Biochemist: The target is UPF0235 protein G0Q06_12725, a bacterial protein.
Target sequence: MSRRISVRVIPNAGRDQVVGLHDGVLKIKLQAVPEDGKANKALCELLAKHFGCLKRKVTIVAGEKSRNKVIEVPGEISLL
Starting antibody, heavy and light variable domains, each numbered sequentially: VH: EVQLVESGGGLVQPGGSLRLSCAASGFTISNNFIHWVRQAPGKGLEWVARISLYEGTINYADSVKGRFTISADTSKNTAYLQMNSLRAEDTAVYYCARADRYVDGYTFDYWGQGTLVTVSS VL: DIQMTQSPSSLSASVGDRVTITCRASQDFDGFLAWYQQKPGKAPKLLIYSNKLLESGVPSRFSGSGSGTDFTLTISSLQPEDFATYYCQQTGIIPPTFGQGTKVEIK

Computed backbone of the complex, before any changes:
Amino acid sequence: MSRRISVRVIPNAGRDQVVGLHDGVLKIKLQAVPEDGKANKALCELLAKHFGCLKRKVTIVAGEKSRNKVIEVPGEISLL
Amino acid sequence: EVQLVESGGGLVQPGGSLRLSCAASGFTISNNFIHWVRQAPGKGLEWVARISLYEGTINYADSVKGRFTISADTSKNTAYLQMNSLRAEDTAVYYCARADRYVDGYTFDYWGQGTLVTVSS
Amino acid sequence: DIQMTQSPSSLSASVGDRVTITCRASQDFDGFLAWYQQKPGKAPKLLIYSNKLLESGVPSRFSGSGSGTDFTLTISSLQPEDFATYYCQQTGIIPPTFGQGTKVEIK
């Protein structure tokens, strides 16, 4: 059982941060630059830490090359 | 099971008013986005208004701004569309639709059956 | 406002045919695209969300693709129950806007 959430990534931020929901989209700030998968790796690591789950269980299912992404997480986690 | 049931449609003269209701079951409207989307006979879909109780925000299409008011009553799990100063071009089936607060606030995963509003002399 | 233009406006096809419907935005809306199916006298039904993700219970013969301003809905093998009107919708800029619709008829 898994859940899908939409995120919007703001790259080149001062720090990695889960900002909050805005119009049904989870706003995320990342220090990583938006190139060659570095931002995507940082995003999944940040969300795994935020939700308290294994980072391998946080996957991008849509929007891999976009700031607007859909993320799949374990269904048992608590969402905000 | 998730359901949305619209009511309150009917025939009204230009300049008149109607209030539409959208009774929700199977989910809590305070945790979701509720939209009104309309479809003129034989025509496509037009977004009308949105309310988010979670975010405390409301938005309207320009075509209805100042004439329509969207609202909600959480104790009845019901959203409303107050339509004033109605015009012939407001004639349509009005759908109530839900957007999940975690997936996309403008993607409509559940729709009601619609209620017909006819504005005619 | 973002104008969404579908092609074609209508088509006739046989059961088993591959059907492709395109949707073009007047400009990039920095958001997601949804596809809906609507049968006469019924409400629209969500098929595809976030450009390519299948809504629960939607048959795998439906698929979505595209990004930016150009998007495609494909039905890999048309079935009798797929005769309907299909709408695309952008979700990125208020007001959310729909394409004019594509009517799929049985030949």
Structures here are modelled, and effects on binding are judged in silico by how the model rates each interface; nothing is measured. First mutant: heavy-chain D104G in CDR-H3 with light-chain I94A in CDR-L3. How does it do?

Structural biologist: The calculation favors it, so both replacements carry forward as the current lead. Heavy-chain Asp104 only grazes the target's Ser6, Asp23 and Gly24; Gly104 forms a backbone-to-backbone hydrogen bond with Gly24. Removing a negative charge near the target's Asp23 probably helps. Light-chain residue 94 has no steady contact before or after. Elsewhere, heavy-chain Val103 loses its backbone hydrogen bond to Ser6.

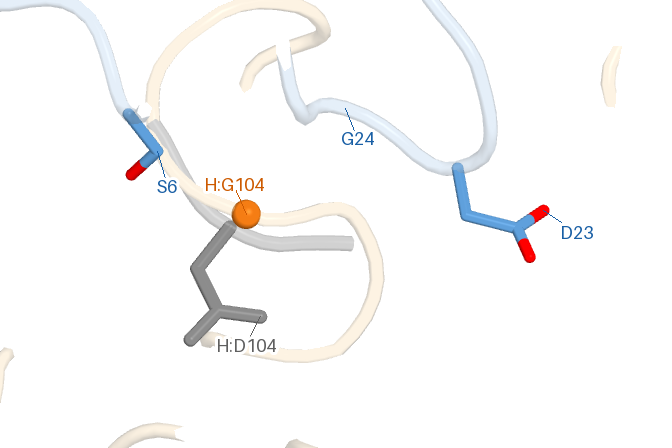
Heavy-chain D104G near the target's Ser6, Asp23 and Gly24, with the old side chain gray, the new one orange and the target residues blue. The close-ups each come from a single predicted structure, whose polar contacts are dashed; the text goes by what most predictions agree on, which may be fewer bonds.

Biochemist: Next, heavy-chain F33R in CDR-H1 comes with light-chain L53W in CDR-L2. What happens?

Structural biologist: This mutant is strongly disfavored by the calculation, and the current lead stands. Heavy-chain Phe33 rests against the target's Asp23 and Gly24, while light-chain Leu53 covers Val61, Ala62 and Val70. The model finds no reliable placement for Arg33 or Trp53, so there are no new contacts to read. Trp53 may be too bulky for a spot that leucine fills, but the two replacements can't be separated.

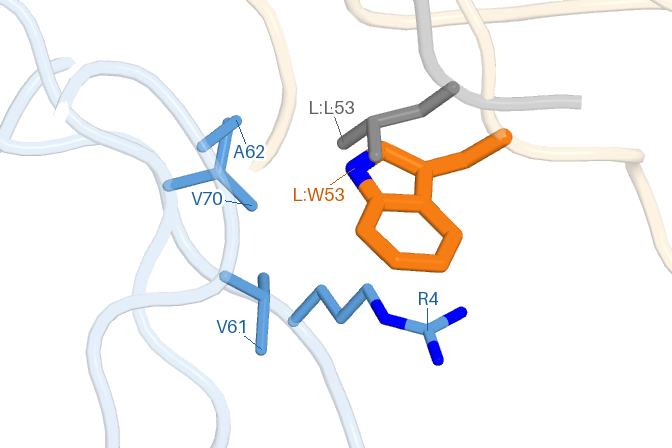
Light-chain L53W with the target's Arg4, Val61, Ala62 and Val70.

Biochemist: Now a triple: heavy-chain T57S in CDR-H2 with R101V/Y102S in CDR-H3. Where does that land?

Structural biologist: It is favored by the calculation, and all three replacements join the current lead. Arg101 makes only glancing contact with the target, whereas Val101 packs against Leu21, Val25 and Leu79 and has backbone hydrogen bonds with Ser6. A nonpolar side chain plausibly suits those nonpolar neighbors better than a charged one.

Tyr102 gives up its contacts with Leu21 and Leu79, and Ser102 sits against Arg4 instead, with a backbone hydrogen bond to Ser6. Residue 57 touches nothing steadily either way. Heavy-chain Asn31 and Tyr54 gain contact with Leu80, and Glu55 with Leu21, while Gly104 and Gly105 lose backbone bonds to Gly24 and Asp23. Credit belongs to the set, not to any one replacement.

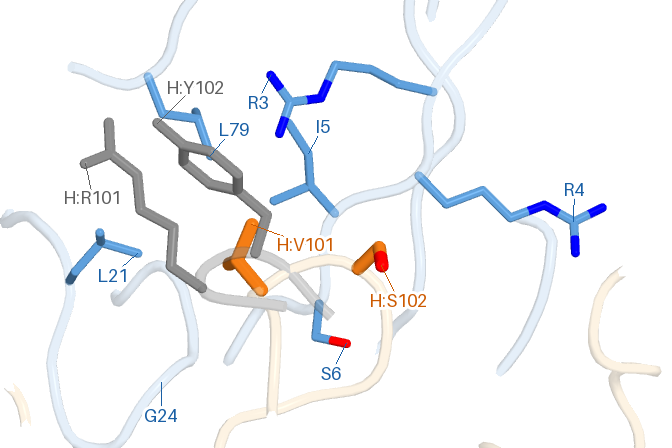
Heavy-chain R101V/Y102S with the target's Arg3, Arg4, Ile5, Ser6, Leu21, Gly24 and Leu79.

Biochemist: Turning to the light chain, D30Y in CDR-L1 is paired with Y49V in the framework. Does the calculation like it?

Structural biologist: No, it is heavily disfavored, and neither replacement is kept. Asp30 forms salt bridges with the target's Arg8 and Arg67 and hydrogen-bonds to Asn68; Tyr49 hydrogen-bonds to Arg4. Neither Tyr30 nor Val49 gets a dependable pose. Tyrosine has no negative charge to offer the arginines, and valine cannot replace tyrosine's hydroxyl, so either loss could contribute.

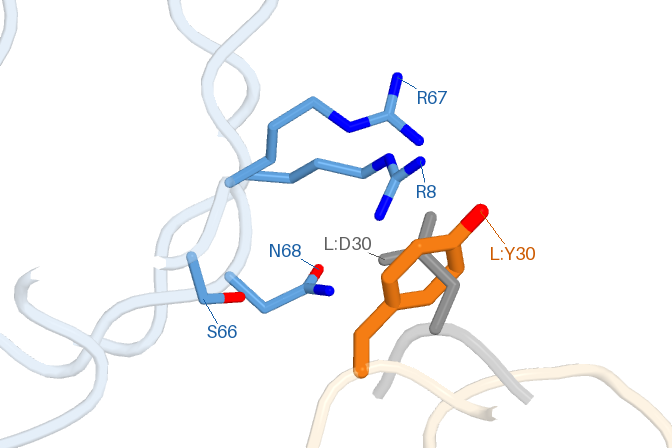
Light-chain D30Y, laid onto the earlier design's pose, with the target's Arg8, Ser66, Arg67 and Asn68.

Biochemist: Heavy-chain E55K in CDR-H2 and V101T in CDR-H3 come together next. What is the verdict?

Structural biologist: Disfavored by the calculation, and by a wide margin; the current lead is unchanged. Glu55 lies against the target's Leu21 and His22, and its side chain hydrogen-bonds to the backbone of Asp23 and Gly24, despite the like charge of Asp23 nearby. Val101 has the contacts described earlier. Neither new side chain is placed with confidence. Threonine is more polar than valine, which may suit Leu21, Val25 and Leu79 less, but Lys55 could equally be at fault.

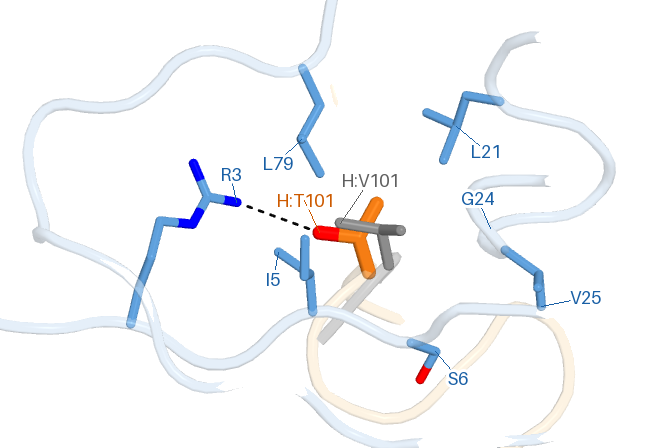
Heavy-chain V101T with the target's Arg3, Ile5, Ser6, Leu21, Gly24, Val25 and Leu79.

Biochemist: Light-chain F32Q in CDR-L1 is combined with K52H in CDR-L2. How does this mutant compare?

Structural biologist: The calculation disfavors it, so the current lead stays put. Phe32 spreads over the target's Gly63, Asn68, Lys69 and Val70; Gln32 keeps only Asn68. His52 holds the same contact with Ala62 that Lys52 has. Losing a broad aromatic surface at position 32 is the likelier cause, though the pair is not isolated, and heavy-chain Asn31 and Val101 also lose contacts with Leu80 and Val25.

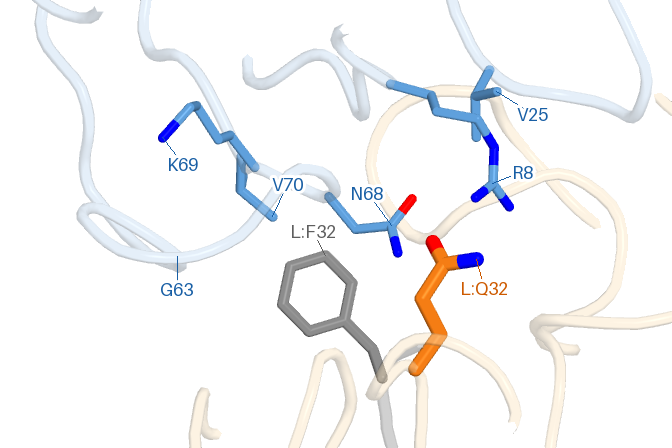
Light-chain F32Q with the target's Arg8, Val25, Gly63, Asn68, Lys69 and Val70.

Biochemist: What about heavy-chain V101P in CDR-H3 with light-chain F32V in CDR-L1?

Structural biologist: That pair is strongly disfavored by the calculation and is dropped. Pro101 keeps the backbone hydrogen bonds with the target's Ser6 and the contact with Leu21, but loses Val25 and Leu79. Val32 reaches only Asn68. Both positions therefore give up packing, and valine's smaller, non-aromatic side chain may simply cover less than phenylalanine.

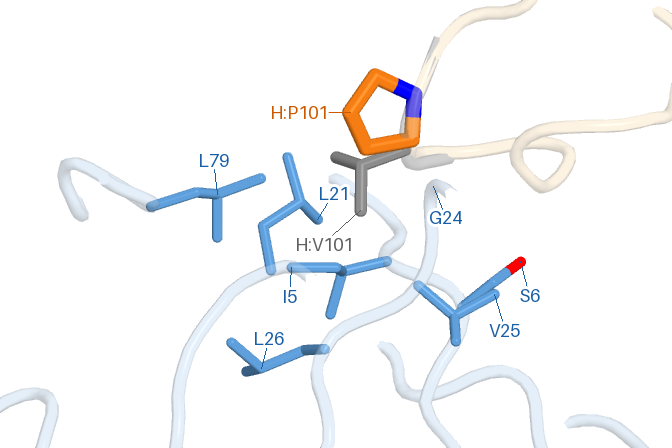
Heavy-chain V101P with the target's Ile5, Ser6, Leu21, Gly24, Val25, Leu26 and Leu79.

Biochemist: Another triple: heavy-chain N31Y in CDR-H1, heavy-chain E55Y in CDR-H2 and light-chain D30E in CDR-L1. Is it kept?

Structural biologist: It isn't; the mutant is disfavored by the calculation to a large degree. In the current lead, Asn31 touches the target's Leu80, Glu55 holds the Asp23-Gly24 backbone, and Asp30 pairs with Arg8 and Arg67. The model settles on no trustworthy position for any replacement. Tyr55 lacks glutamate's carboxylate, a plausible cost, but three changes at once leave the blame open.

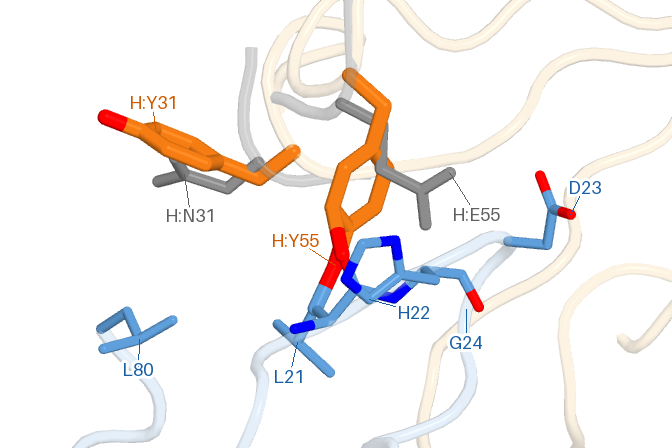
Heavy-chain N31Y/E55Y with the target's Leu21, His22, Asp23, Gly24 and Leu80.

Biochemist: Heavy-chain N31H/E55Q, in CDR-H1 and CDR-H2, is tried with light-chain L53N in CDR-L2. And this one?

Structural biologist: Again a large penalty: the calculation disfavors it, and the current lead remains. Gln55 is close to glutamate in size but uncharged, while Asn53 swaps a nonpolar side chain for a polar one where leucine covers the target's Ala62 and Val70. That polarity mismatch may matter. None of the three new residues is modelled reliably, so their separate effects stay unknown.

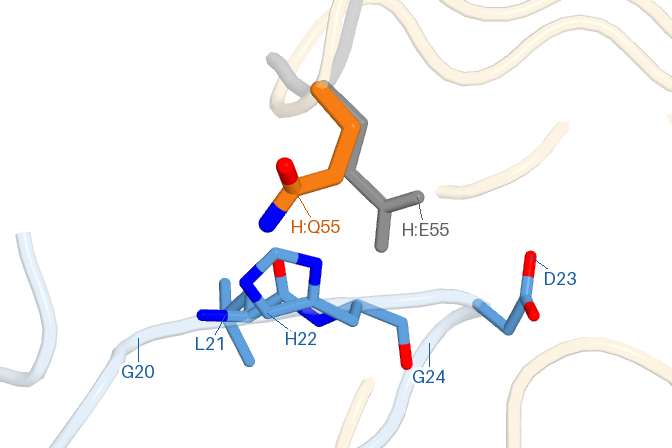
Heavy-chain E55Q, laid onto the earlier design's pose, with the target's Gly20, Leu21, His22, Asp23 and Gly24.

Biochemist: Next come heavy-chain R50T in CDR-H2 and light-chain F32R in CDR-L1. What does the model say?

Structural biologist: The pair is disfavored by the calculation, so nothing changes in the current lead. Arg50 forms a salt bridge with the target's Asp23; Thr50, uncharged, has no steady contact. Arg32 gains hydrogen bonds to the Val7 backbone and to Asn68, yet drops Gly63, Lys69 and Val70. New polar bonds apparently don't repay the lost charge pairing and packing. Heavy-chain Asn31 and Val101 lose contacts too.

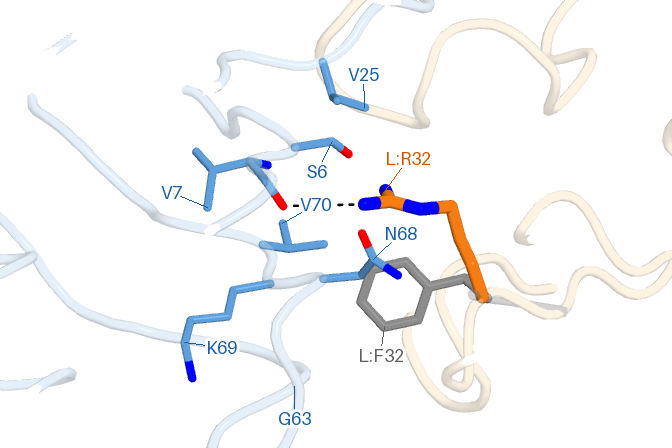
Light-chain F32R with the target's Ser6, Val7, Val25, Gly63, Asn68, Lys69 and Val70.

Biochemist: Heavy-chain F33Y in CDR-H1 now joins light-chain D30E in CDR-L1. Better or worse?

Structural biologist: Worse: this mutant is disfavored by the calculation and goes no further. Tyr33 keeps phenylalanine's contact with the target's Gly24 and adds a side-chain hydrogen bond to its backbone. Glu30 keeps the salt bridge with Arg8 and its own backbone bond to Asn68, but loses Arg67 and the side-chain bond to Asn68. The longer acid thus seems a poorer fit than aspartate, even with the charge preserved. Other contacts shift in both directions.

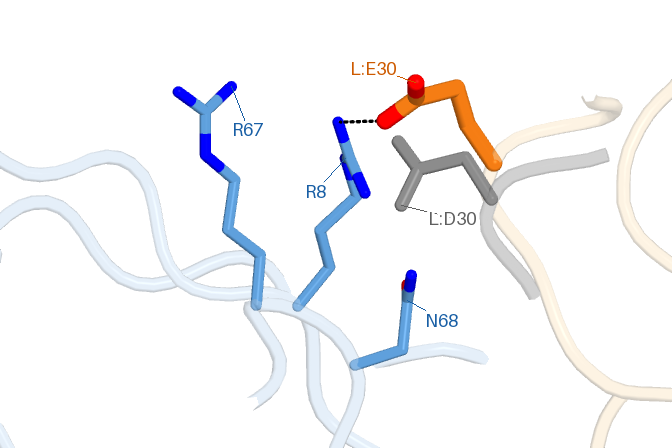
Light-chain D30E with the target's Arg8, Arg67 and Asn68.

Biochemist: Heavy-chain V101F in CDR-H3 is tested with light-chain F32D in CDR-L1. How does that fare?

Structural biologist: By a wide margin, the calculation disfavors it, and the current lead holds. Phe101 is nonpolar like valine but much larger, perhaps too large for the space beside the target's Leu21, Val25 and Leu79. Asp32 replaces an aromatic ring with a small charged group. Neither has a pose worth interpreting, and the two effects are tangled.

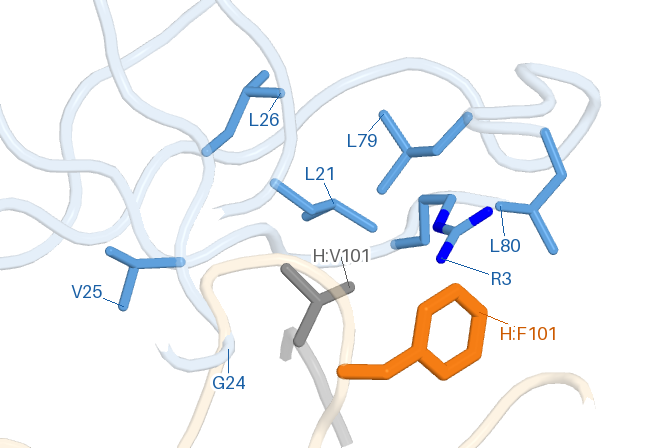
Heavy-chain V101F, laid onto the earlier design's pose, with the target's Arg3, Leu21, Gly24, Val25, Leu26, Leu79 and Leu80.

Biochemist: Consider heavy-chain Y54Q in CDR-H2 with light-chain Y49L in the framework. Any effect?

Structural biologist: Essentially none: the mutant is neither favored nor disfavored by the calculation, and the current lead is retained. Gln54 keeps the target's Leu21 but loses Leu80. Leu49, without a hydroxyl, gives up the hydrogen bond to Arg4. Light-chain Phe32 and Leu53 gain contacts with Ala62 and Arg4, which may offset those losses.

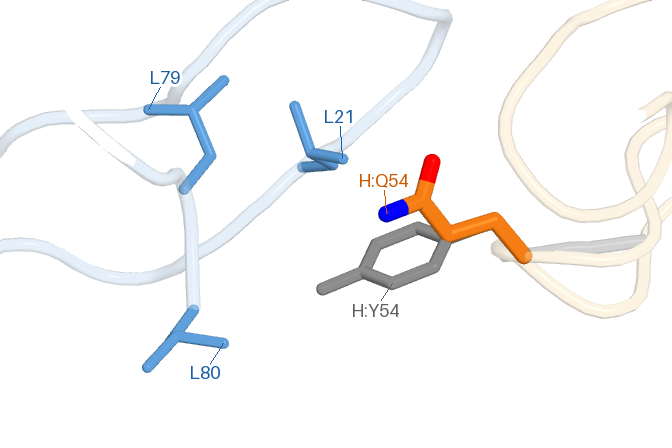
Heavy-chain Y54Q with the target's Leu21, Leu79 and Leu80.

Biochemist: Position 54 comes up again, as heavy-chain Y54L, alongside light-chain D30Y in CDR-L1. What now?

Structural biologist: The calculation strongly disfavors this one, and it is set aside. Leu54 behaves much like Gln54, keeping the target's Leu21 and losing Leu80. Tyr30 retains just a backbone hydrogen bond to Asn68; its salt bridges with Arg8 and Arg67 are gone. Loss of the negative charge is the likelier problem, though the pair is never split.

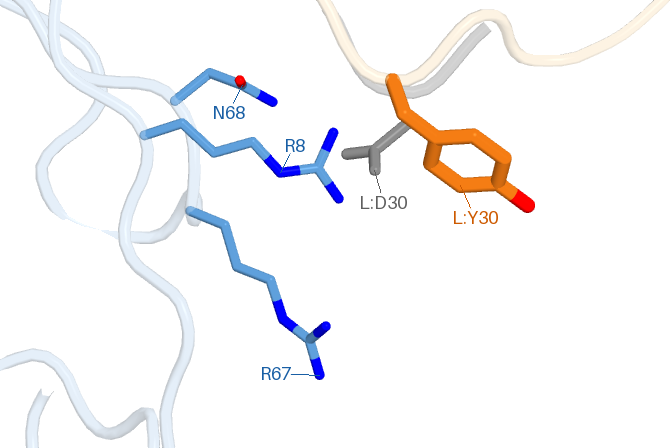
Light-chain D30Y with the target's Arg8, Arg67 and Asn68.

Biochemist: Two CDR1 replacements follow: heavy-chain F33S and light-chain L33A. Where do they leave us?

Structural biologist: With a new current lead, since the calculation favors the mutant and both replacements are kept. The contacts don't explain why. Phe33 touches the target's Gly24, Ser33 touches nothing steadily, and light-chain residue 33 has no steady contact either way. Heavy-chain Arg50 even loses its salt bridge with Asp23, and Ser102 and Gly105 each lose a backbone hydrogen bond.

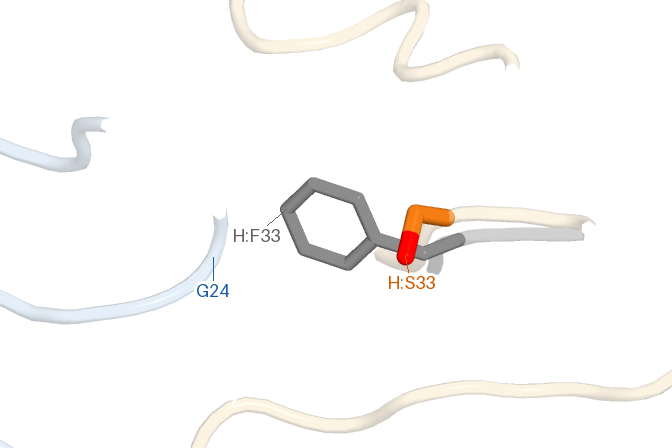
Heavy-chain F33S with the target's Gly24.

Biochemist: Heavy-chain G104Q/G105Y puts two larger side chains into CDR-H3. Does the calculation accept them?

Structural biologist: It doesn't; the pair is strongly disfavored, and both glycines stay. Gly104 has a backbone hydrogen bond to the target's Ser6, and Gly105 lightly brushes Asp23, Gly24 and Val25. Gln104 and Tyr105 have no reliable pose. There may be too little room for side chains here, though neither is tested alone.

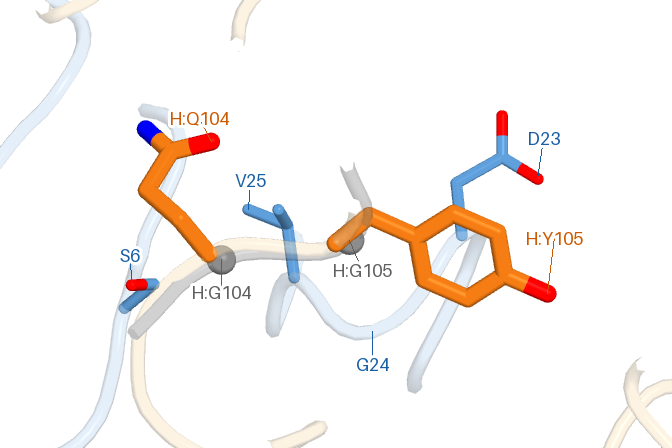
Heavy-chain G104Q/G105Y with the target's Ser6, Asp23, Gly24 and Val25.

Biochemist: Last, heavy-chain V103T/G105Y in CDR-H3 with light-chain S50L in CDR-L2. What is the result?

Structural biologist: The calculation disfavors it, again heavily, so none is kept. Val103 only skims the target's Ser6, and light-chain Ser50 makes slight contact with Ala62 and Val70. With no dependable pose for the replacements, the contacts can't assign blame. Tyr105's bulk is a reasonable suspect.

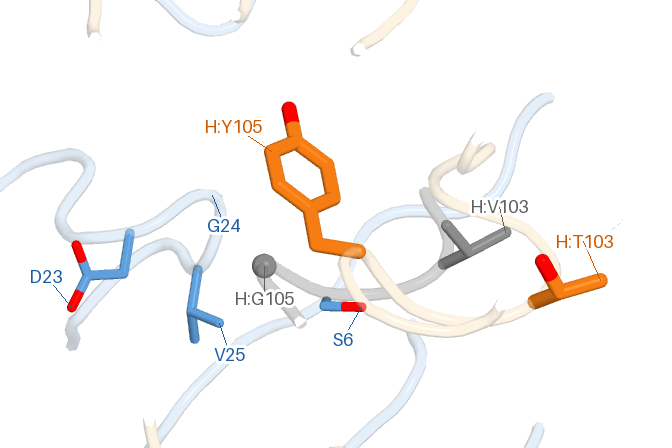
Heavy-chain V103T/G105Y with the target's Ser6, Asp23, Gly24 and Val25.

Biochemist: So which design finishes best, and what does this target want from a binder?

Structural biologist: The best is the lead from the F33S/L33A mutant. It carries heavy-chain F33S/T57S/R101V/Y102S/D104G and light-chain L33A/I94A, and the calculation favors it strongly over the start.
Final antibody, heavy and light variable domains: VH: EVQLVESGGGLVQPGGSLRLSCAASGFTISNNSIHWVRQAPGKGLEWVARISLYEGSINYADSVKGRFTISADTSKNTAYLQMNSLRAEDTAVYYCARADVSVGGYTFDYWGQGTLVTVSS VL: DIQMTQSPSSLSASVGDRVTITCRASQDFDGFAAWYQQKPGKAPKLLIYSNKLLESGVPSRFSGSGSGTDFTLTISSLQPEDFATYYCQQTGIAPPTFGQGTKVEIK

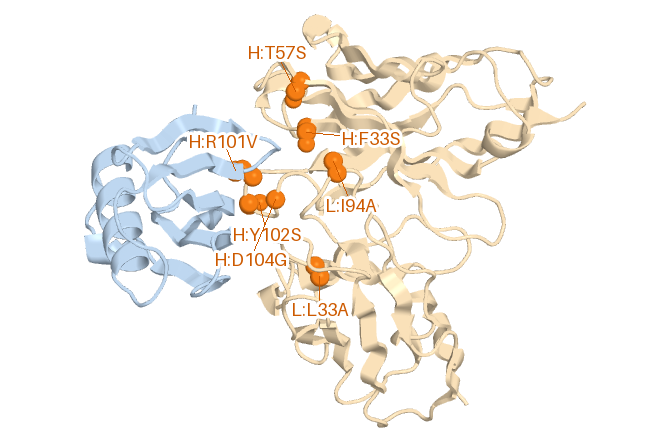
The whole final complex, with the target pale blue, the binder pale orange and the side chains that differ from the start shown as orange spheres.

Biochemist: And the lessons by position?

Structural biologist: On the heavy chain, the predictions favor a compact nonpolar residue at 101, where valine meets the target's Leu21, Val25 and Leu79; threonine, proline and phenylalanine all appear in disfavored mutants. They favor glutamate at 55, facing the Asp23-Gly24 backbone, over lysine, tyrosine or glutamine. Glycine looks best at 104 and 105. Position 54 seems more tolerant, since glutamine there comes at no net cost, and position 33 doesn't need an aromatic.

On the light chain, they favor aspartate at 30, near Arg8 and Asn68; glutamate is a weaker substitute and tyrosine loses the charge. Phenylalanine at 32 should stay, to cover Gly63, Asn68, Lys69 and Val70, and leucine at 53 suits Val61, Ala62 and Val70 better than tryptophan or asparagine. Avoid bulk at the CDR-H3 glycines and polar or charged residues on the nonpolar patches. Nearly all of this comes from combined replacements, so each single-position lesson remains provisional.